# Editing a nanobody against a LytR/AlgR family regulator

The target is a LytR/AlgR family response regulator transcription factor from Alteromonadales.

Target sequence: MREVELKTITLKGDNKNDEINAAPHHILFIKSSDNYCEITIQEGASTSRKLLRVSLSGLLKQLPEKTIILRCHRSYAVNLQNIQHYSGNAGGLQLSLHTIDIKIPVSRSYVKVIKDALSLIPKSC

Starting nanobody, numbered sequentially rather than by an antibody scheme: QVQLVESGGGLVQPGGSLRLSCAASGISLALVRAGWYRQAPGKQRELVARSTRTGNTYYADSVKGRFTISRDNDKSTVYLQMNSLKPEDTAVYYCNILGFFFSNPRAGESWGQGTQVTVSS

None of these binders has been made or assayed, so every structure and outcome is a computed prediction.

## Design 1

Q: What does L31F + T52K + G55L + F101L do to the starting nanobody, our first reference?

A: Predicted affinity decreases sharply, and the edits are dropped. In the reference, CDR1's Leu31 nestles against target Leu70, Val113, Asp116 and Ala117. CDR2's Thr52 meets target Glu65, its Gly55 grazes target Lys61, and CDR3's Phe101 rests on target Ile68 and Leu70. The variant cannot be placed reliably, so crowding by the larger side chains is only a guess.

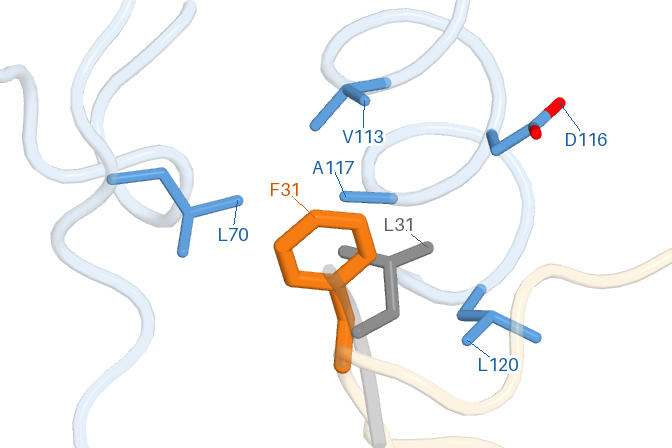
L31F, with the old side chain in gray, the new in orange, and target Leu70, Val113, Asp116, Ala117 and Leu120 in blue. Here and below, any dashes link polar atoms that lie close in one sampled model; the text counts only contacts that most of the models share.

## Design 2

Q: How does S103P + A107D, in CDR3, fare?

A: Predicted affinity increases, making this the reference. Binder Pro103 settles against target Pro122, which serine only brushed, while position 107 has no lasting contact before or after. Binder Phe101 also gains target Ala117, Leu120 and Ile121. Proline may restrict the loop to a shape that suits this nonpolar patch, though neither edit is tried alone.

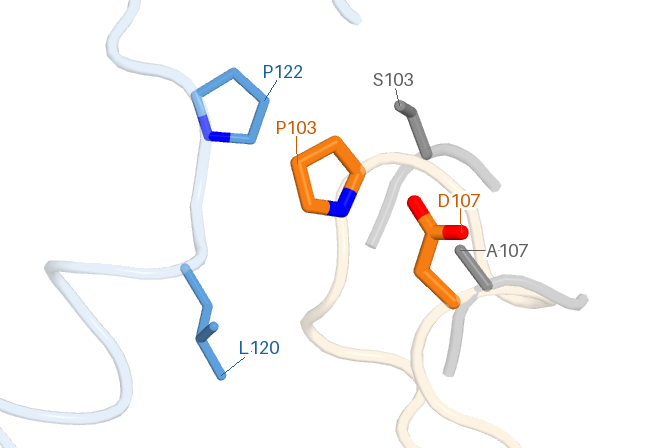
S103P + A107D, with target Leu120 and Pro122.

## Design 3

Q: What follows from L31I + F101Y?

A: The pair is predicted to destabilize the complex greatly, so the reference stays. Binder residue 31 trades its site around target Leu70 and Val113 for Ile68 and Leu120. Binder Phe101 lies among target Ile68, Leu80, Ala117, Leu120 and Ile121, of which tyrosine keeps only Leu120. Isoleucine's branch near the backbone may fit poorly, or the hydroxyl may be costly to bury.

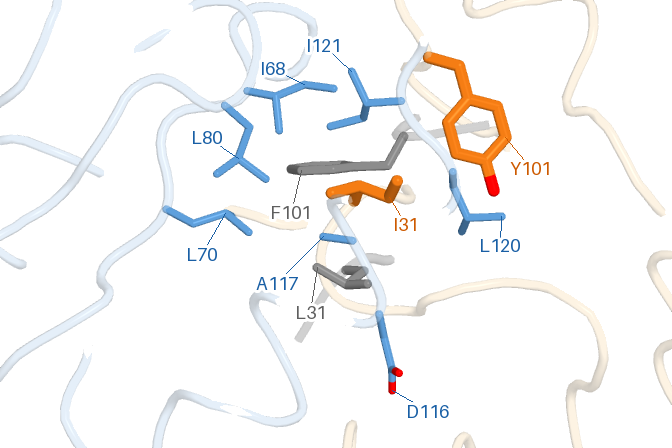
L31I + F101Y, with target Ile68, Leu70, Leu80, Ala117 and Leu120.

## Design 4

Q: How does the complex respond to F100D + F101L in CDR3?

A: Predicted affinity decreases steeply, and neither edit is kept. Binder Phe100 lies against target Glu65 and Lys66, whereas aspartate brings a negative charge close to Glu65, probably causing repulsion. Binder Leu101 retains only target Ile68 from the phenylalanine's broad patch. Either change could contribute.

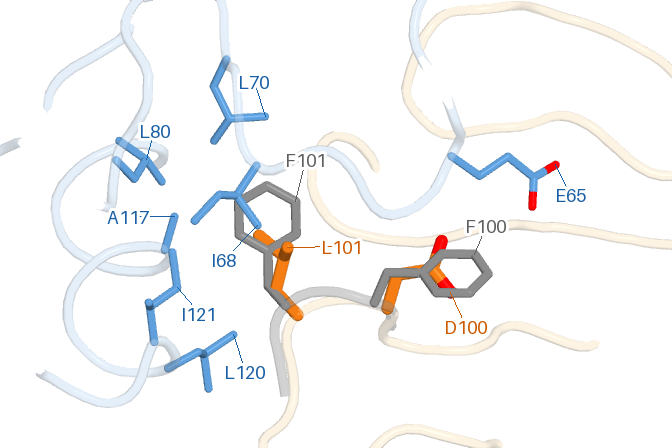
F100D + F101L, with target Glu65, Ile68, Leu80, Leu120 and Ile121.

## Design 5

Q: What is the effect of G55V + F101S?

A: It is predicted to destabilize the complex severely, and the reference holds. No dependable pose emerges to explain why. Serine presumably cannot cover the hydrophobic surface under binder Phe101, and valine may strain CDR2 where glycine skims target Lys61.

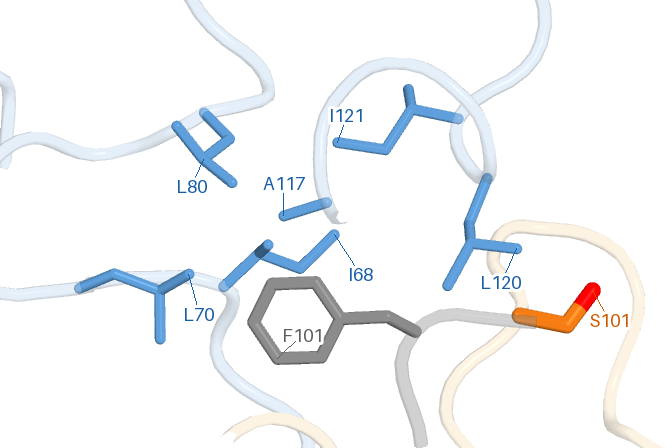
F101S, with target Ile68, Leu80, Ala117, Leu120 and Ile121.

## Design 6

Q: What happens with R53K + T54Y in CDR2?

A: The edits are predicted to stabilize the complex, and both enter the reference. Binder Thr54 hardly reaches target Leu60, Lys61 and Leu63. Tyrosine packs against them and hydrogen-bonds to the target backbone at Thr67 and Ile69. Binder Lys53 keeps arginine's bonds to the backbone of target Glu65 and Thr67, gives up the one to Ile69, and leans on Leu70. A ring that fills space and anchors its hydroxyl is a plausible benefit, but the gain belongs to the pair. It comes even though binder Pro103 leaves target Pro122.

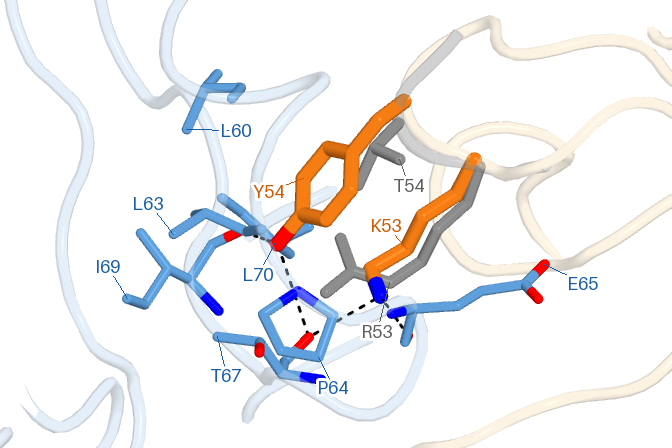
R53K + T54Y, with target Leu60, Leu63, Glu65, Thr67, Ile69 and Leu70.

## Design 7

Q: Where does G55W + F102Y + P103F + P105W lead?

A: To a large decrease in predicted affinity, so the edits are discarded. In the reference, binder Gly55 sits near target Lys61, binder Phe102 touches target Leu120, and the CDR3 prolines have no steady contact. Added bulk or lost loop rigidity could be responsible, but the variant's placement is too uncertain to tell.

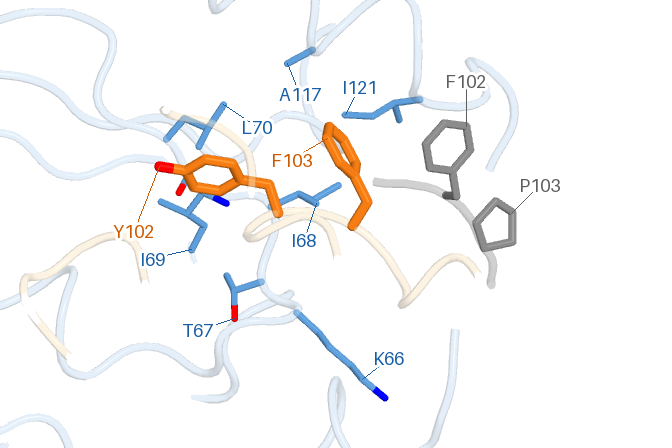
F102Y + P103F laid onto the earlier design's pose, with target Lys66, Ile68, Leu70 and Ile121.

## Design 8

Q: How does S28T + A30P + G99L + F100W compare with the reference?

A: Predicted affinity increases, and this design takes over as the reference. In CDR1, Thr28 preserves serine's hydrogen bond to target Asp116 and adds packing there and on Val113, probably through its extra methyl group. Binder Pro30 touches target Val113 as alanine did. In CDR3, Leu99 reaches target Leu120 where glycine had no stable contact, while binder Phe102 lets go of it. Binder Trp100 stays on target Glu65 and Lys66. The added nonpolar packing may explain the joint gain.

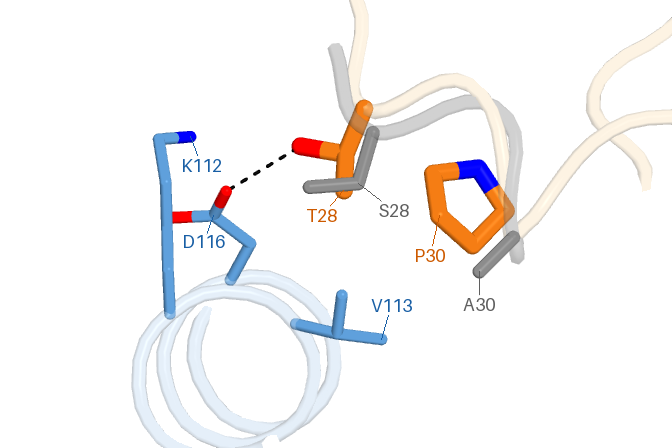
S28T + A30P, with target Lys112, Val113 and Asp116.

## Design 9

Q: What comes of P30A + Y54T + F101L + P103S?

A: Predicted affinity decreases markedly, leaving the reference in place. Binder Thr54 holds only target Leu60 and lacks tyrosine's hydrogen bonds, while binder Leu101 holds only target Leu120. These losses seem likelier causes than the other edits, since binder residue 30 still meets target Val113 and residue 103 is marginal either way.

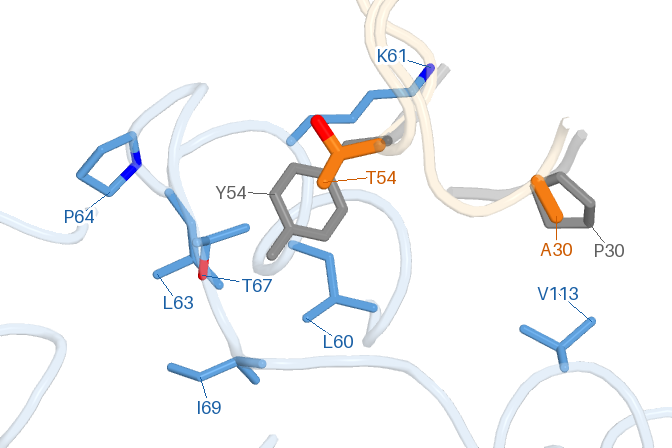
P30A + Y54T, with target Leu60, Lys61, Leu63, Thr67, Ile69 and Val113.

## Design 10

Q: What does R33Y + G55S + N56H + F102W do?

A: It is predicted to destabilize the complex strongly and is set aside. Binder Arg33 forms a salt bridge with target Glu65, and binder Asn56 hydrogen-bonds to the backbone of target Lys61. The other edited positions make only glancing contact. Neutral tyrosine cannot replace the charge pair, which may matter, but there is no trustworthy new pose to inspect.

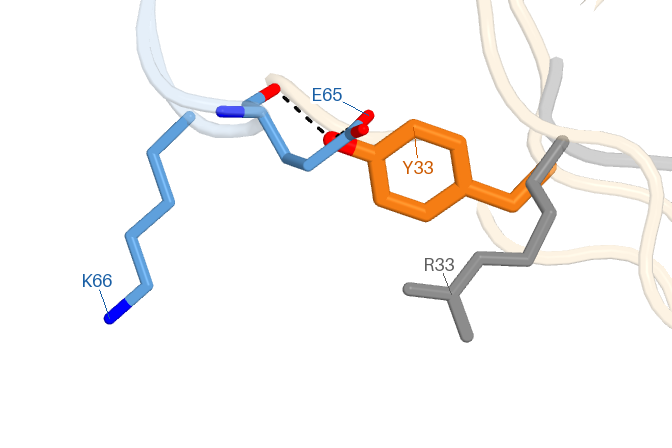
R33Y, with target Glu65 and Lys66.

## Design 11

Q: How does L31I + R33I + N56A + W100P turn out?

A: Predicted affinity decreases greatly, and the reference is unchanged. The edits alter the leucine on the target's Val113 helix and remove the side chains that pair with target Glu65, bond to Lys61 and cover Lys66. With no convincing pose for the variant, their shares of the loss are unknown.

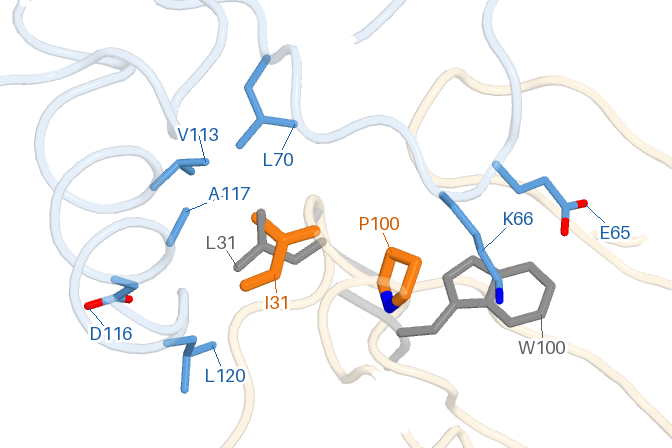
L31I + W100P, with target Glu65, Lys66, Leu70, Val113 and Asp116.

## Design 12

Q: What happens when CDR3 receives W100A + F101L + N104G + P105M?

A: The set is predicted to stabilize the complex and becomes the reference. Binder Leu101 covers less than phenylalanine, keeping target Ile68 and Leu120, but its main chain now hydrogen-bonds to that of target Thr67 and Ile68. Binder Ala100 keeps target Lys66 and loses Glu65. Binder Gly104 gives up asparagine's bond to the backbone of target Leu120, on which binder Met105 now packs. Binder Phe102 also gains target Ile121 and Pro122.

F101L accompanies losses in designs 1, 4 and 9, so context appears to matter. Smaller neighbors may let the loop settle against the target backbone here.

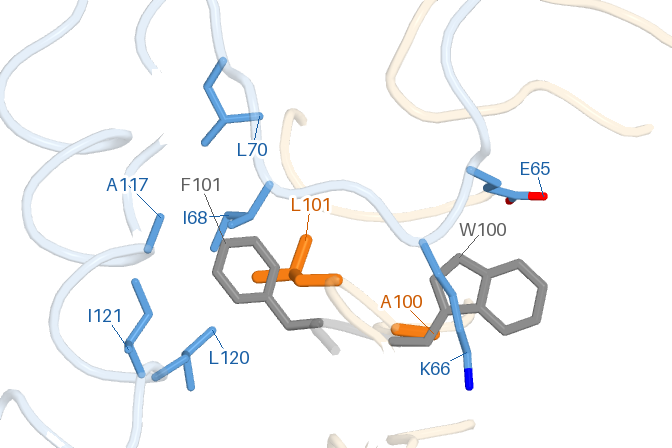
W100A + F101L, with target Glu65, Lys66, Ile68, Leu120 and Ile121.

## Design 13

Q: What is the result of L31W + R33K in CDR1?

A: Predicted affinity decreases sharply, and both edits are dropped. Binder Lys33 preserves the salt bridge to target Glu65, but binder Trp31 keeps only target Leu70 from leucine's site. In CDR3, Leu99 loses target Leu120 and Leu101 loses its bond to target Thr67. This suggests that the large ring displaces neighboring parts of the interface.

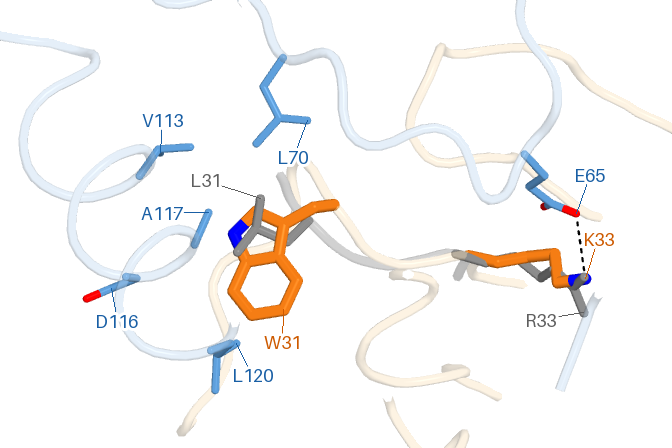
L31W + R33K, with target Glu65, Leu70, Val113, Asp116 and Ala117.

## Design 14

Q: How does F102M + D107M in CDR3 fare?

A: Predicted affinity decreases, so the reference stands. Binder residue 102 moves from target Ile121 and Pro122 to the polar Gln81. Binder Asp107, which had no steady partner when introduced, forms a salt bridge with target Lys66 in the current reference, and methionine offers no lasting contact in its place. Both losses plausibly count.

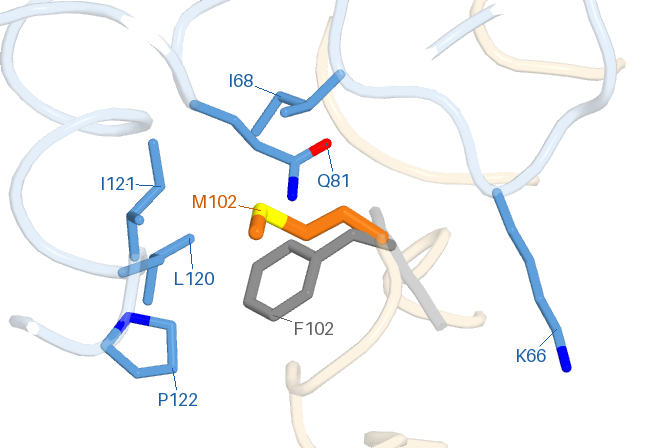
F102M, with target Gln81, Leu120, Ile121 and Pro122.

## Design 15

Q: What follows from K53Q + L99I?

A: The pair is predicted to destabilize the complex greatly and is not kept. Binder Gln53 merely grazes target Thr67, losing lysine's bonds to the target backbone and its packing on Leu70. Binder Ile99 leaves target Leu120, and the main-chain bonds of binder Leu101 disappear. Lysine's reach and charge may suit backbone carbonyls better, although the change in branching at 99 could also contribute.

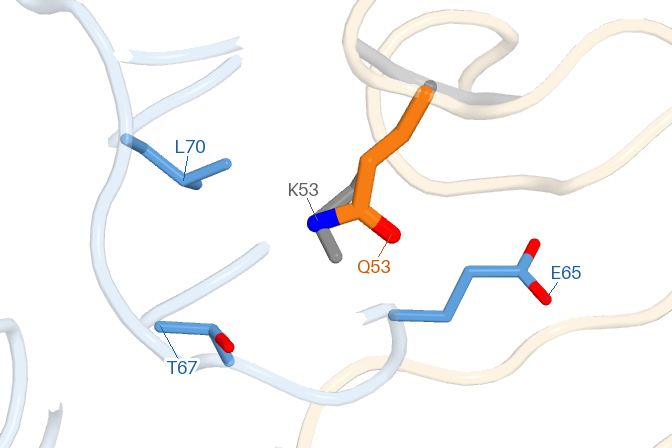
K53Q, with target Glu65, Thr67 and Leu70.

## Design 16

Q: How does the complex respond to L31M + R33Q + L101I + F102I?

A: A large decrease in predicted affinity leaves the reference as it is. Binder Met31 shifts from target Leu70 and Val113 toward Leu120, and binder Gln33 loses the salt bridge to target Glu65. In CDR3, Ile101 loses its bond to target Ile68 and its packing on Leu120, while binder Ile102 misses target Pro122. Several modest chemical changes seem to add up.

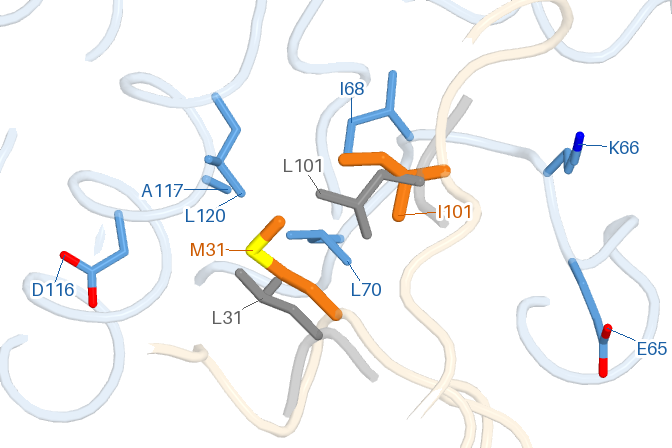
L31M + L101I, with target Ile68, Leu70, Asp116, Ala117 and Leu120.

## Design 17

Q: What does L31R + Y54F do?

A: It is predicted to destabilize the complex severely, and the reference remains. The variant has no reliable pose, so the reasons are inferred. Arginine would bring charge into the largely nonpolar site by target Leu70 and Val113, and phenylalanine lacks the hydroxyl that links binder Tyr54 to the target backbone.

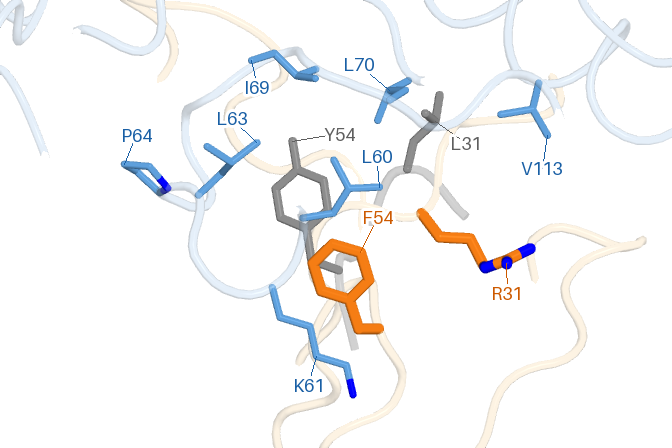
L31R + Y54F, with target Leu60, Lys61, Leu63, Ile69, Leu70 and Val113.

## What this target wants from a binder

Design 12 is the best overall, with predicted affinity far above the start. It accumulates the edits of designs 2, 6, 8 and 12, with alanine superseding tryptophan at position 100.

Final sequence: QVQLVESGGGLVQPGGSLRLSCAASGITLPLVRAGWYRQAPGKQRELVARSTKYGNTYYADSVKGRFTISRDNDKSTVYLQMNSLKPEDTAVYYCNILLALFPGMRDGESWGQGTQVTVSS

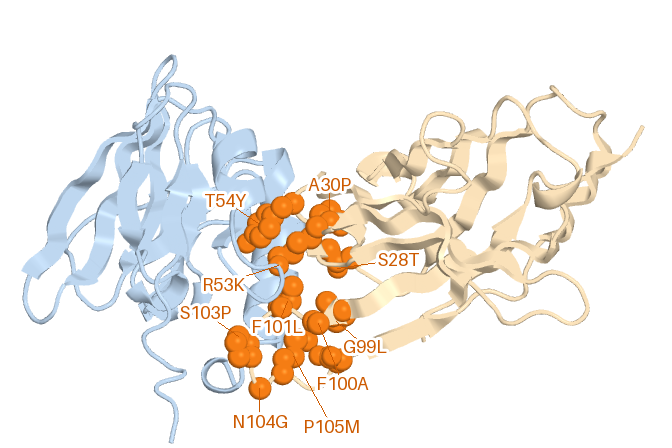
The whole final complex, with the target in pale blue, the binder in pale orange and side chains that differ from the start as orange spheres.

Along the target helix bearing Val113, Asp116 and Leu120, the predictions favor closely fitted, mostly nonpolar side chains: binder Pro30, Leu31, Leu99 and Met105, with Thr28 adding a hydrogen bond. Binder Phe102 extends this cover to target Ile121 and Pro122. Every design that replaces Leu31 fares much worse, though always alongside other edits.

From target Leu60 to Ile69, they favor backbone hydrogen bonds and complementary charges. Binder Lys53, Tyr54 and Asn56 supply side-chain donors, while binder Arg33 and Asp107 pair with target Glu65 and Lys66 respectively. Binder position 101 does best when hydrophobic, as phenylalanine in the earlier loop or leucine in the remodeled one.

The predictions argue against an acidic residue at binder position 100, hydroxyl groups at 101, removal of the positive charge at 33 or 53, and replacement of Tyr54 or Gly55. Because all the edits come in groups, these preferences are firmer for the combinations than for any single residue.